# Substitutions in a minibinder against MutT

The starting design is an 81-residue, three-helix minibinder against the 8-oxo-dGTP pyrophosphatase MutT, a NUDIX enzyme from Pseudomonadota. Its helices gather around the target's hydrophobic N-terminal helix, while its acidic leading loop and the start of helix 1 meet a surface rich in arginine and lysine.

Target: MLKTFWNAALSPLLRRPARFQVAALCFRKGPDGPEILMITSRDTGRWILPKGWPKPGLNAEGTACEEAWEEAGVRAKKAPARKIGQYHYDKRLKGGVPVLTEVDVYAVEVENLHKTFPEMSERTRRWMSPPEAAAAVDEPDLKELLENLPSDLGT

Starting design: HHHHDDDDGGDDDEIELERMLREDAVIDIAFYHLTRVFSLSDLYALRQLVLNLMKTQPQNYDFFAQKLIITRALIAQKEAQ

Every structure and binding outcome here is computed, not measured. Target residues are marked as such; all others belong to the binder. Each mutant is compared with the working design, meaning the best so far.

## The loops and the start of helix 1

The first mutant, aspartate in place of Asn60, is predicted to be strongly affinity-enhancing. In the loop before helix 3, asparagine only grazes target Arg16, whereas the similarly sized, negatively charged aspartate forms a salt bridge with it. Packing also shifts, with Ile27 leaving target Leu14 for target Leu13 and Pro17. Asp60 is kept.

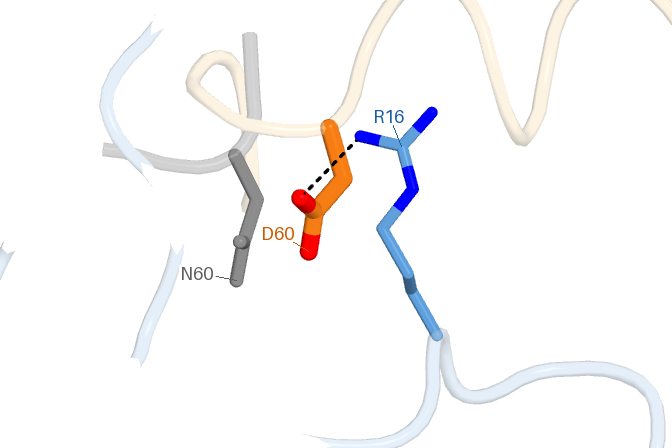
Aspartate in place of Asn60 beside target Arg16, with the old side chain gray, the new one orange and the target blue. Here and below, any dashes link polar atoms that lie close in one sampled model; some don't hold up in repeat predictions, and the text doesn't count them.

With glycine in place of Asp6 and valine in place of Glu14, the modelled hold is looser. Loop position 6 trades a salt bridge to target Lys91 for a backbone hydrogen bond to target Arg92, and helix 1 loses its bridge to target Lys94. Either loss could be responsible.

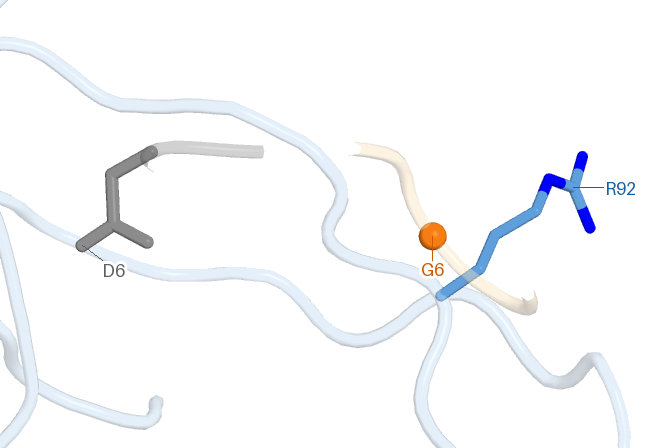
Glycine in place of Asp6, with target Arg92.

The mutant with leucine in place of Asp11 is expected to bind about as well as the working design. Neither side chain steadily engages the target from this spot in helix 1, and the substitution is set aside.

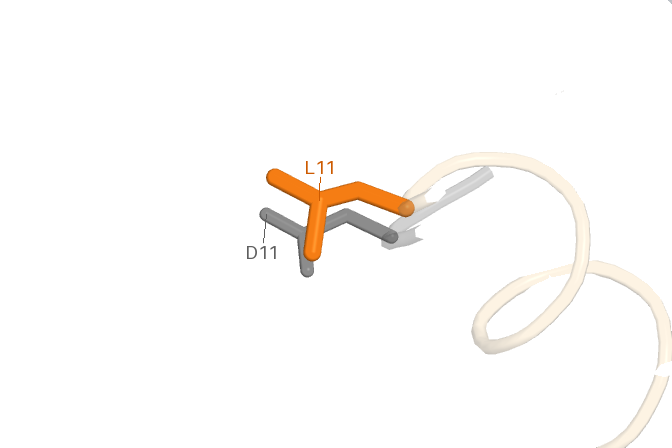
Leucine in place of Asp11, with no target residue close enough to draw.

Tyrosine in place of Asp5, with tryptophan in place of Leu53, is computed to be affinity-reducing. Position 5 only skims the target either way. In helix 2, Leu53 rests against target Leu14, but tryptophan finds no stable contact and other helix 2 contacts disappear, suggesting that the ring is too bulky.

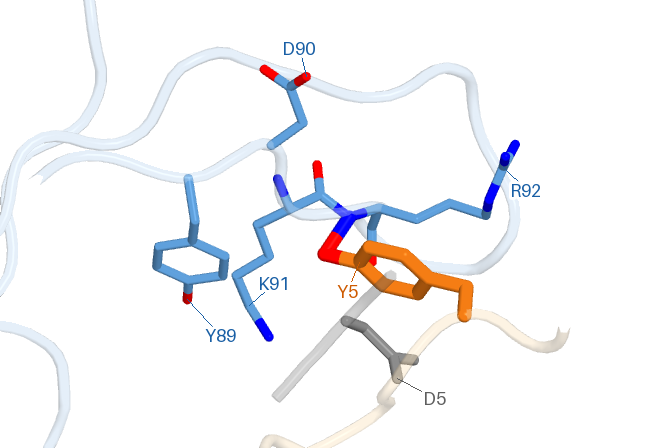
Tyrosine in place of Asp5, with target Tyr89 through Arg92 and the old binder overlaid on the new pose.

## The edges of the interface

Put glutamine in place of Val26 and asparagine in place of Asp28, and the predicted hold is tighter. Neither helix 1 position has a steady target partner before or after. Lys67 gains packing against target Leu14, but the contacts offer no direct explanation. Both substitutions carry forward.

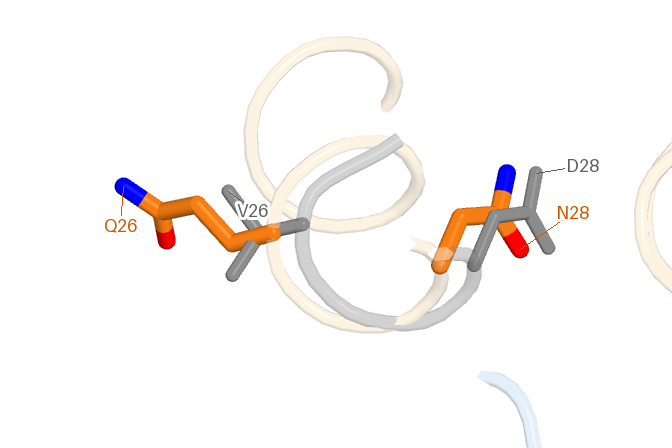
Glutamine in place of Val26 and asparagine in place of Asp28, with no target residue nearby.

A mutant with glutamine in place of Asp8 and methionine in place of Ala30 is expected to roughly match the working design. Loop position 8 exchanges salt bridges to target Lys51 and Arg123 for hydrogen bonds and escapes the like charge of target Glu71, changes that may offset each other. Position 30 touches target Leu13 either way. Neither substitution is kept.

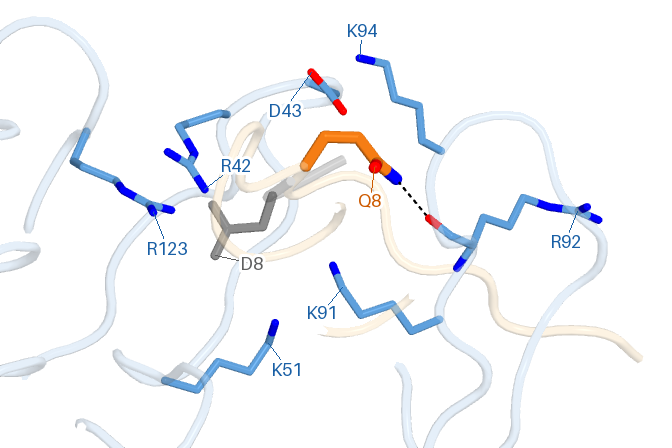
Glutamine in place of Asp8, with target residues including Arg42, Asp43, Lys51 and Arg123.

Leucine in place of Asp11, now with glutamine in place of Ser41 in helix 2, is predicted to be affinity-enhancing. Neither position steadily contacts the target, so the cause is unclear. The leading loop rearranges: Asp6 gains hydrogen bonds to target Ser41 and Asp43, while Asp8 loses its salt bridges. Leu11 alone was neutral on an earlier background, which hints at Gln41 or the combination. Both join the working design.

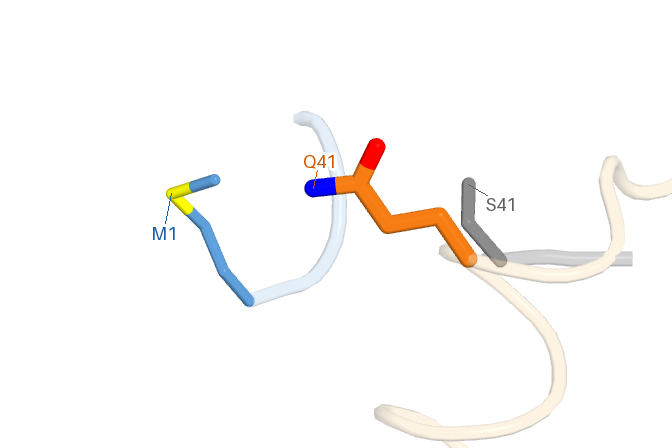
Glutamine in place of the binder's Ser41, with target Met1.

## Around the target's N-terminal helix

With methionine in place of Lys67, the computed hold is far looser. The helix 3 lysine lies against target Leu14. Methionine might seem suited to that neighbor, but the mutant cannot be placed reliably, leaving no contacts to explain the drop.

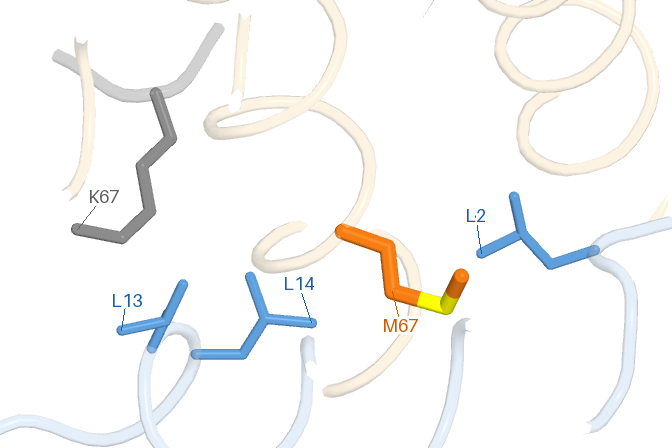
Methionine in place of Lys67, overlaid on the earlier pose with target Leu2, Leu13 and Leu14.

The mutant with glutamate in place of Met20 and aspartate in place of Leu46 is expected to bind far less tightly. Met20 in helix 1 nestles against target Arg16, Arg19 and Val99, and Leu46 in helix 2 against target Leu2 and Leu10. No trustworthy pose emerges, plausibly because burying charge at either site is costly.

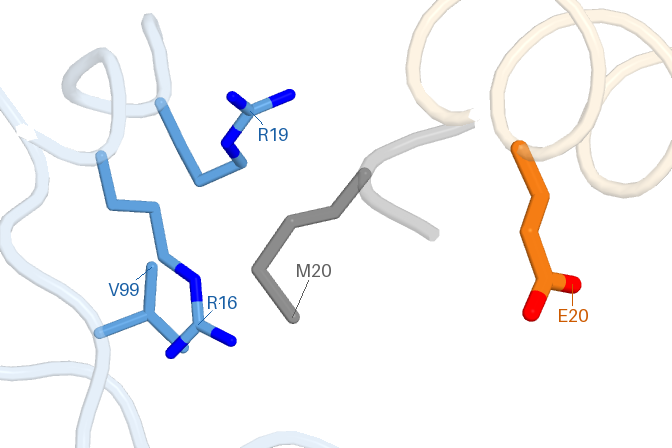
Glutamate in place of Met20, overlaid on the earlier pose with target Arg16, Arg19 and Val99.

Lysine in place of Ile27 is modelled as affinity-reducing. This helix 1 position still touches target Leu13 and gains hydrogen bonds to the backbone of target Pro12 and Arg15, but loses target Pro17. The polar bonds apparently cannot replace isoleucine's nonpolar fit.

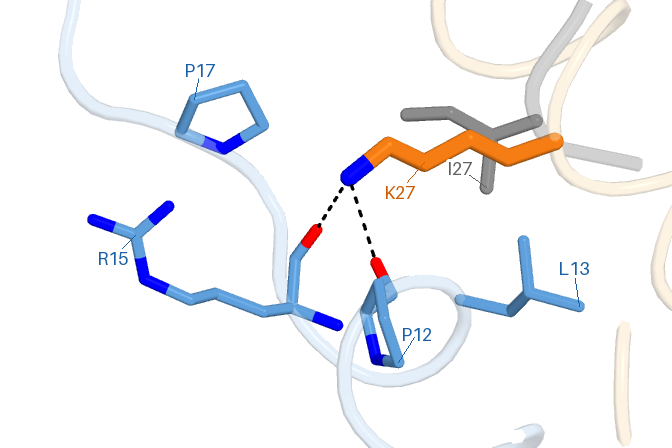
Lysine in place of Ile27, with target Pro12, Leu13, Arg15 and Pro17.

With phenylalanine in place of Asp13 and lysine in place of Phe38, the predicted hold is much looser. Position 13 in helix 1 loses its hydrogen bond to target Trp53 and salt bridge to target Lys91, keeping only packing. Loop position 38 leaves target Trp6 and Leu10 for target Phe5. Both give up well-matched chemistry, so either may be to blame.

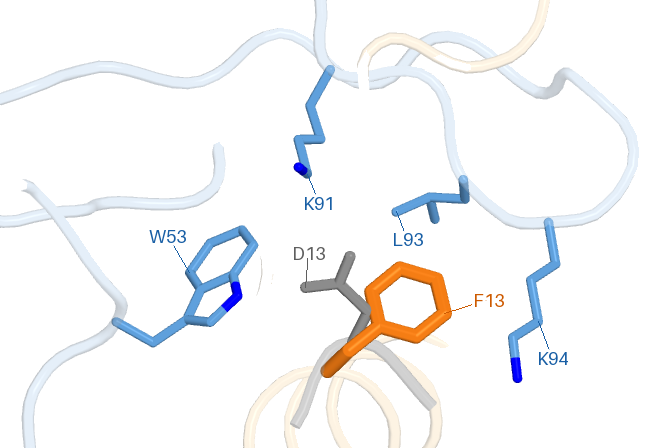
Phenylalanine in place of Asp13, with target Trp53, Lys91, Leu93 and Lys94.

The mutant with asparagine in place of His33 and arginine in place of Ala65 is expected to bind about as well as the working design. These positions, in helices 1 and 3, lack lasting target contacts in either form. Neither substitution is retained.

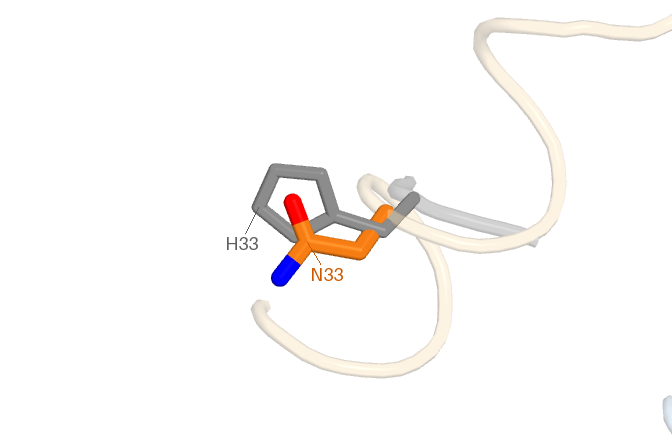
Asparagine in place of His33, with no target residue in drawing range.

## Target Arg16 and the face of helix 1

Asparagine in place of Asp60, a reversion, is predicted to be strongly affinity-reducing. It removes the charge that pairs with target Arg16, and the binder no longer docks convincingly. This agrees with the first mutant in suggesting that the salt bridge matters.

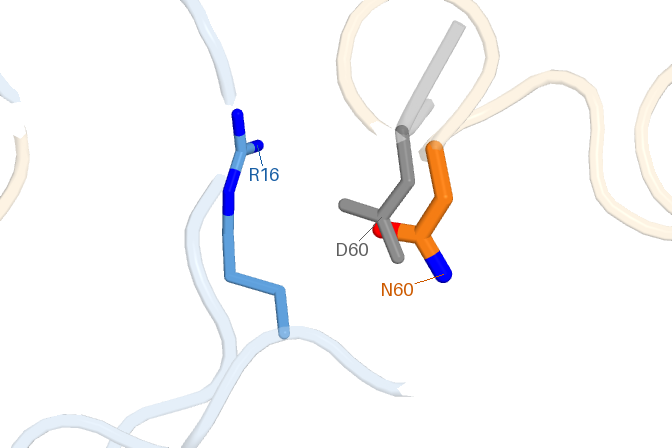
Asparagine in place of Asp60, overlaid on the earlier pose with target Arg16.

Put aspartate in place of Glu16 and arginine in place of Met20, and the modelled hold is far looser. The shorter acid still reaches target Arg19 and Trp53, while Arg20 brings positive charge close to target Arg16. Repulsion is a plausible cause, though it is not isolated and Asp6 also loses contacts.

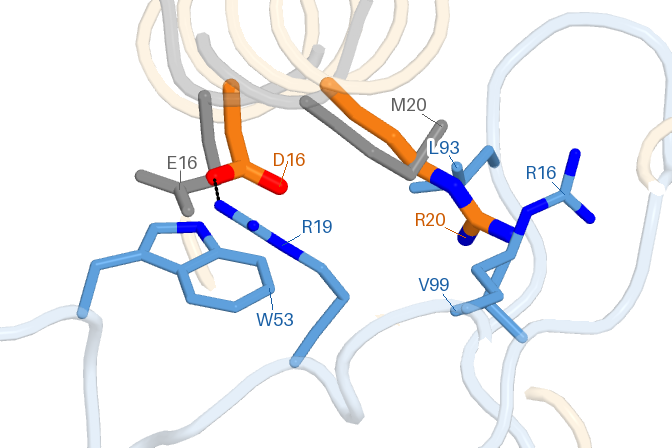
Aspartate in place of Glu16 and arginine in place of Met20, with target residues including Arg16, Arg19 and Trp53.

The mutant with aspartate in place of Glu14 and glutamate in place of Asp24 is expected to bind less tightly. Position 24 keeps its bridge to target Arg16, but the shortened position 14 merely brushes its former partner, target Lys94. Reach may matter as well as charge, although the leading loop shifts too.

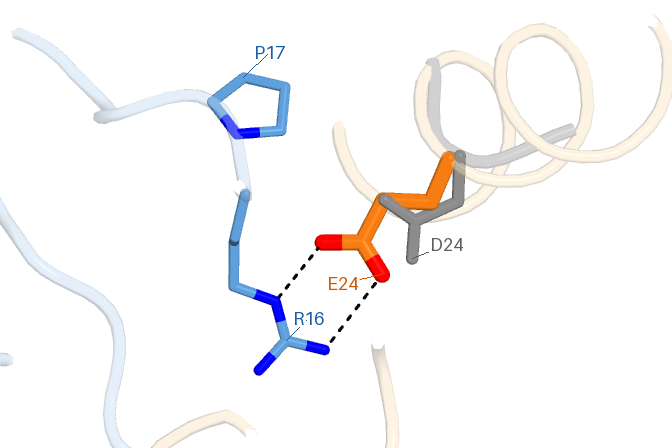
Glutamate in place of Asp24, with target Arg16 and Pro17.

Isoleucine in place of Phe31 is computed to be affinity-reducing. The ring spans target Leu10, Leu13 and Leu14, whereas isoleucine reaches only target Leu13. The smaller side chain probably covers too little of this hydrophobic patch.

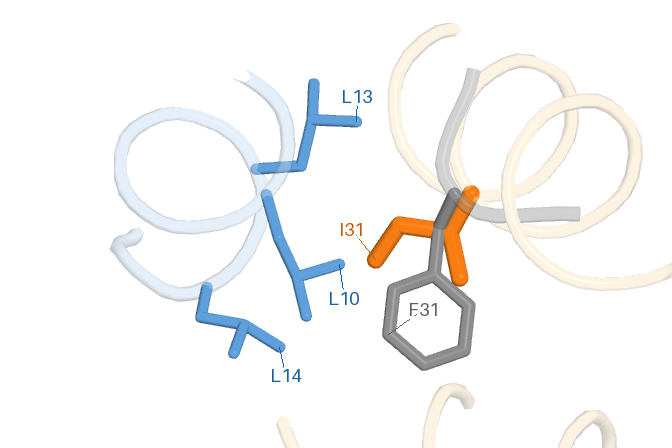
Isoleucine in place of Phe31, with target Leu10, Leu13 and Leu14.

With tyrosine in place of Leu17 and glutamine in place of Ile27, the predicted hold is looser. Tyrosine preserves packing against target Leu93 and Lys94. Glutamine, like lysine earlier, gains a hydrogen bond to the target backbone and loses target Pro17, making position 27 the likelier, though unproven, cause.

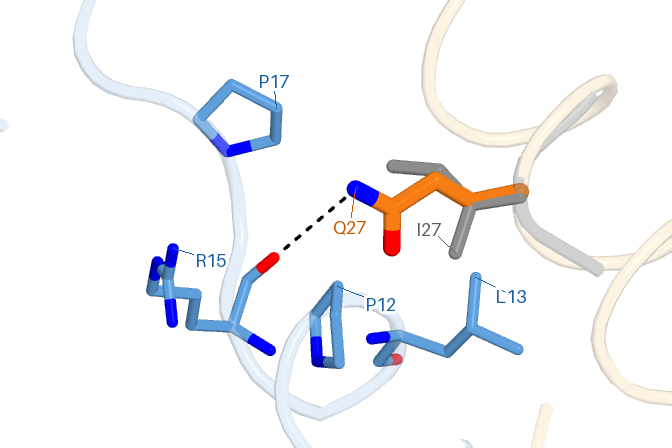
Glutamine in place of Ile27, with target Pro12, Leu13, Arg15 and Pro17.

## The whole interface

The best design carries Leu11, Gln26, Asn28, Gln41 and Asp60. Its interface is modelled with confidence, and its predicted binding is far better than the starting design's.

Final design: HHHHDDDDGGLDDEIELERMLREDAQINIAFYHLTRVFSLQDLYALRQLVLNLMKTQPQDYDFFAQKLIITRALIAQKEAQ

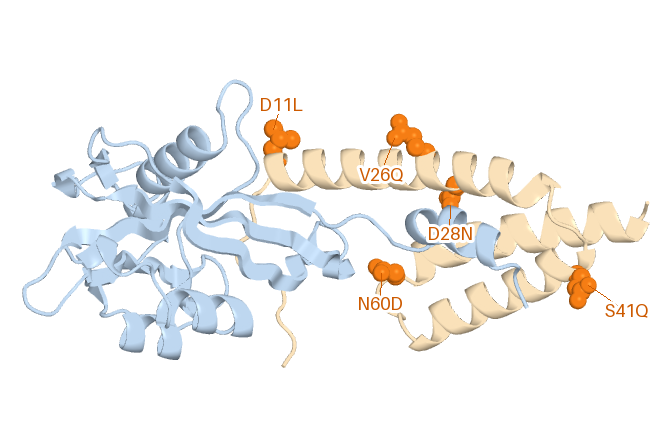
The final complex, with the target pale blue, the binder pale orange and the substituted side chains as orange spheres.

The predictions favor nonpolar coverage of the target's N-terminal helix, most clearly isoleucine at 27 and a broad aromatic ring at 31. Paired substitutions also support keeping Phe38, Leu46 and Leu53, while position 67 prefers lysine to methionine.

For the target's basic surface, they favor acids, above all Asp60 opposite target Arg16. Less directly, they support Asp6 in the leading loop, Asp13 by target Lys91 and Trp53, and a full-length Glu14 by target Lys94, with uncharged Met20 beside the target's arginines. They argue against adding charge to packed nonpolar sites, trading that packing for hydrogen bonds, and shortening side chains that need their reach.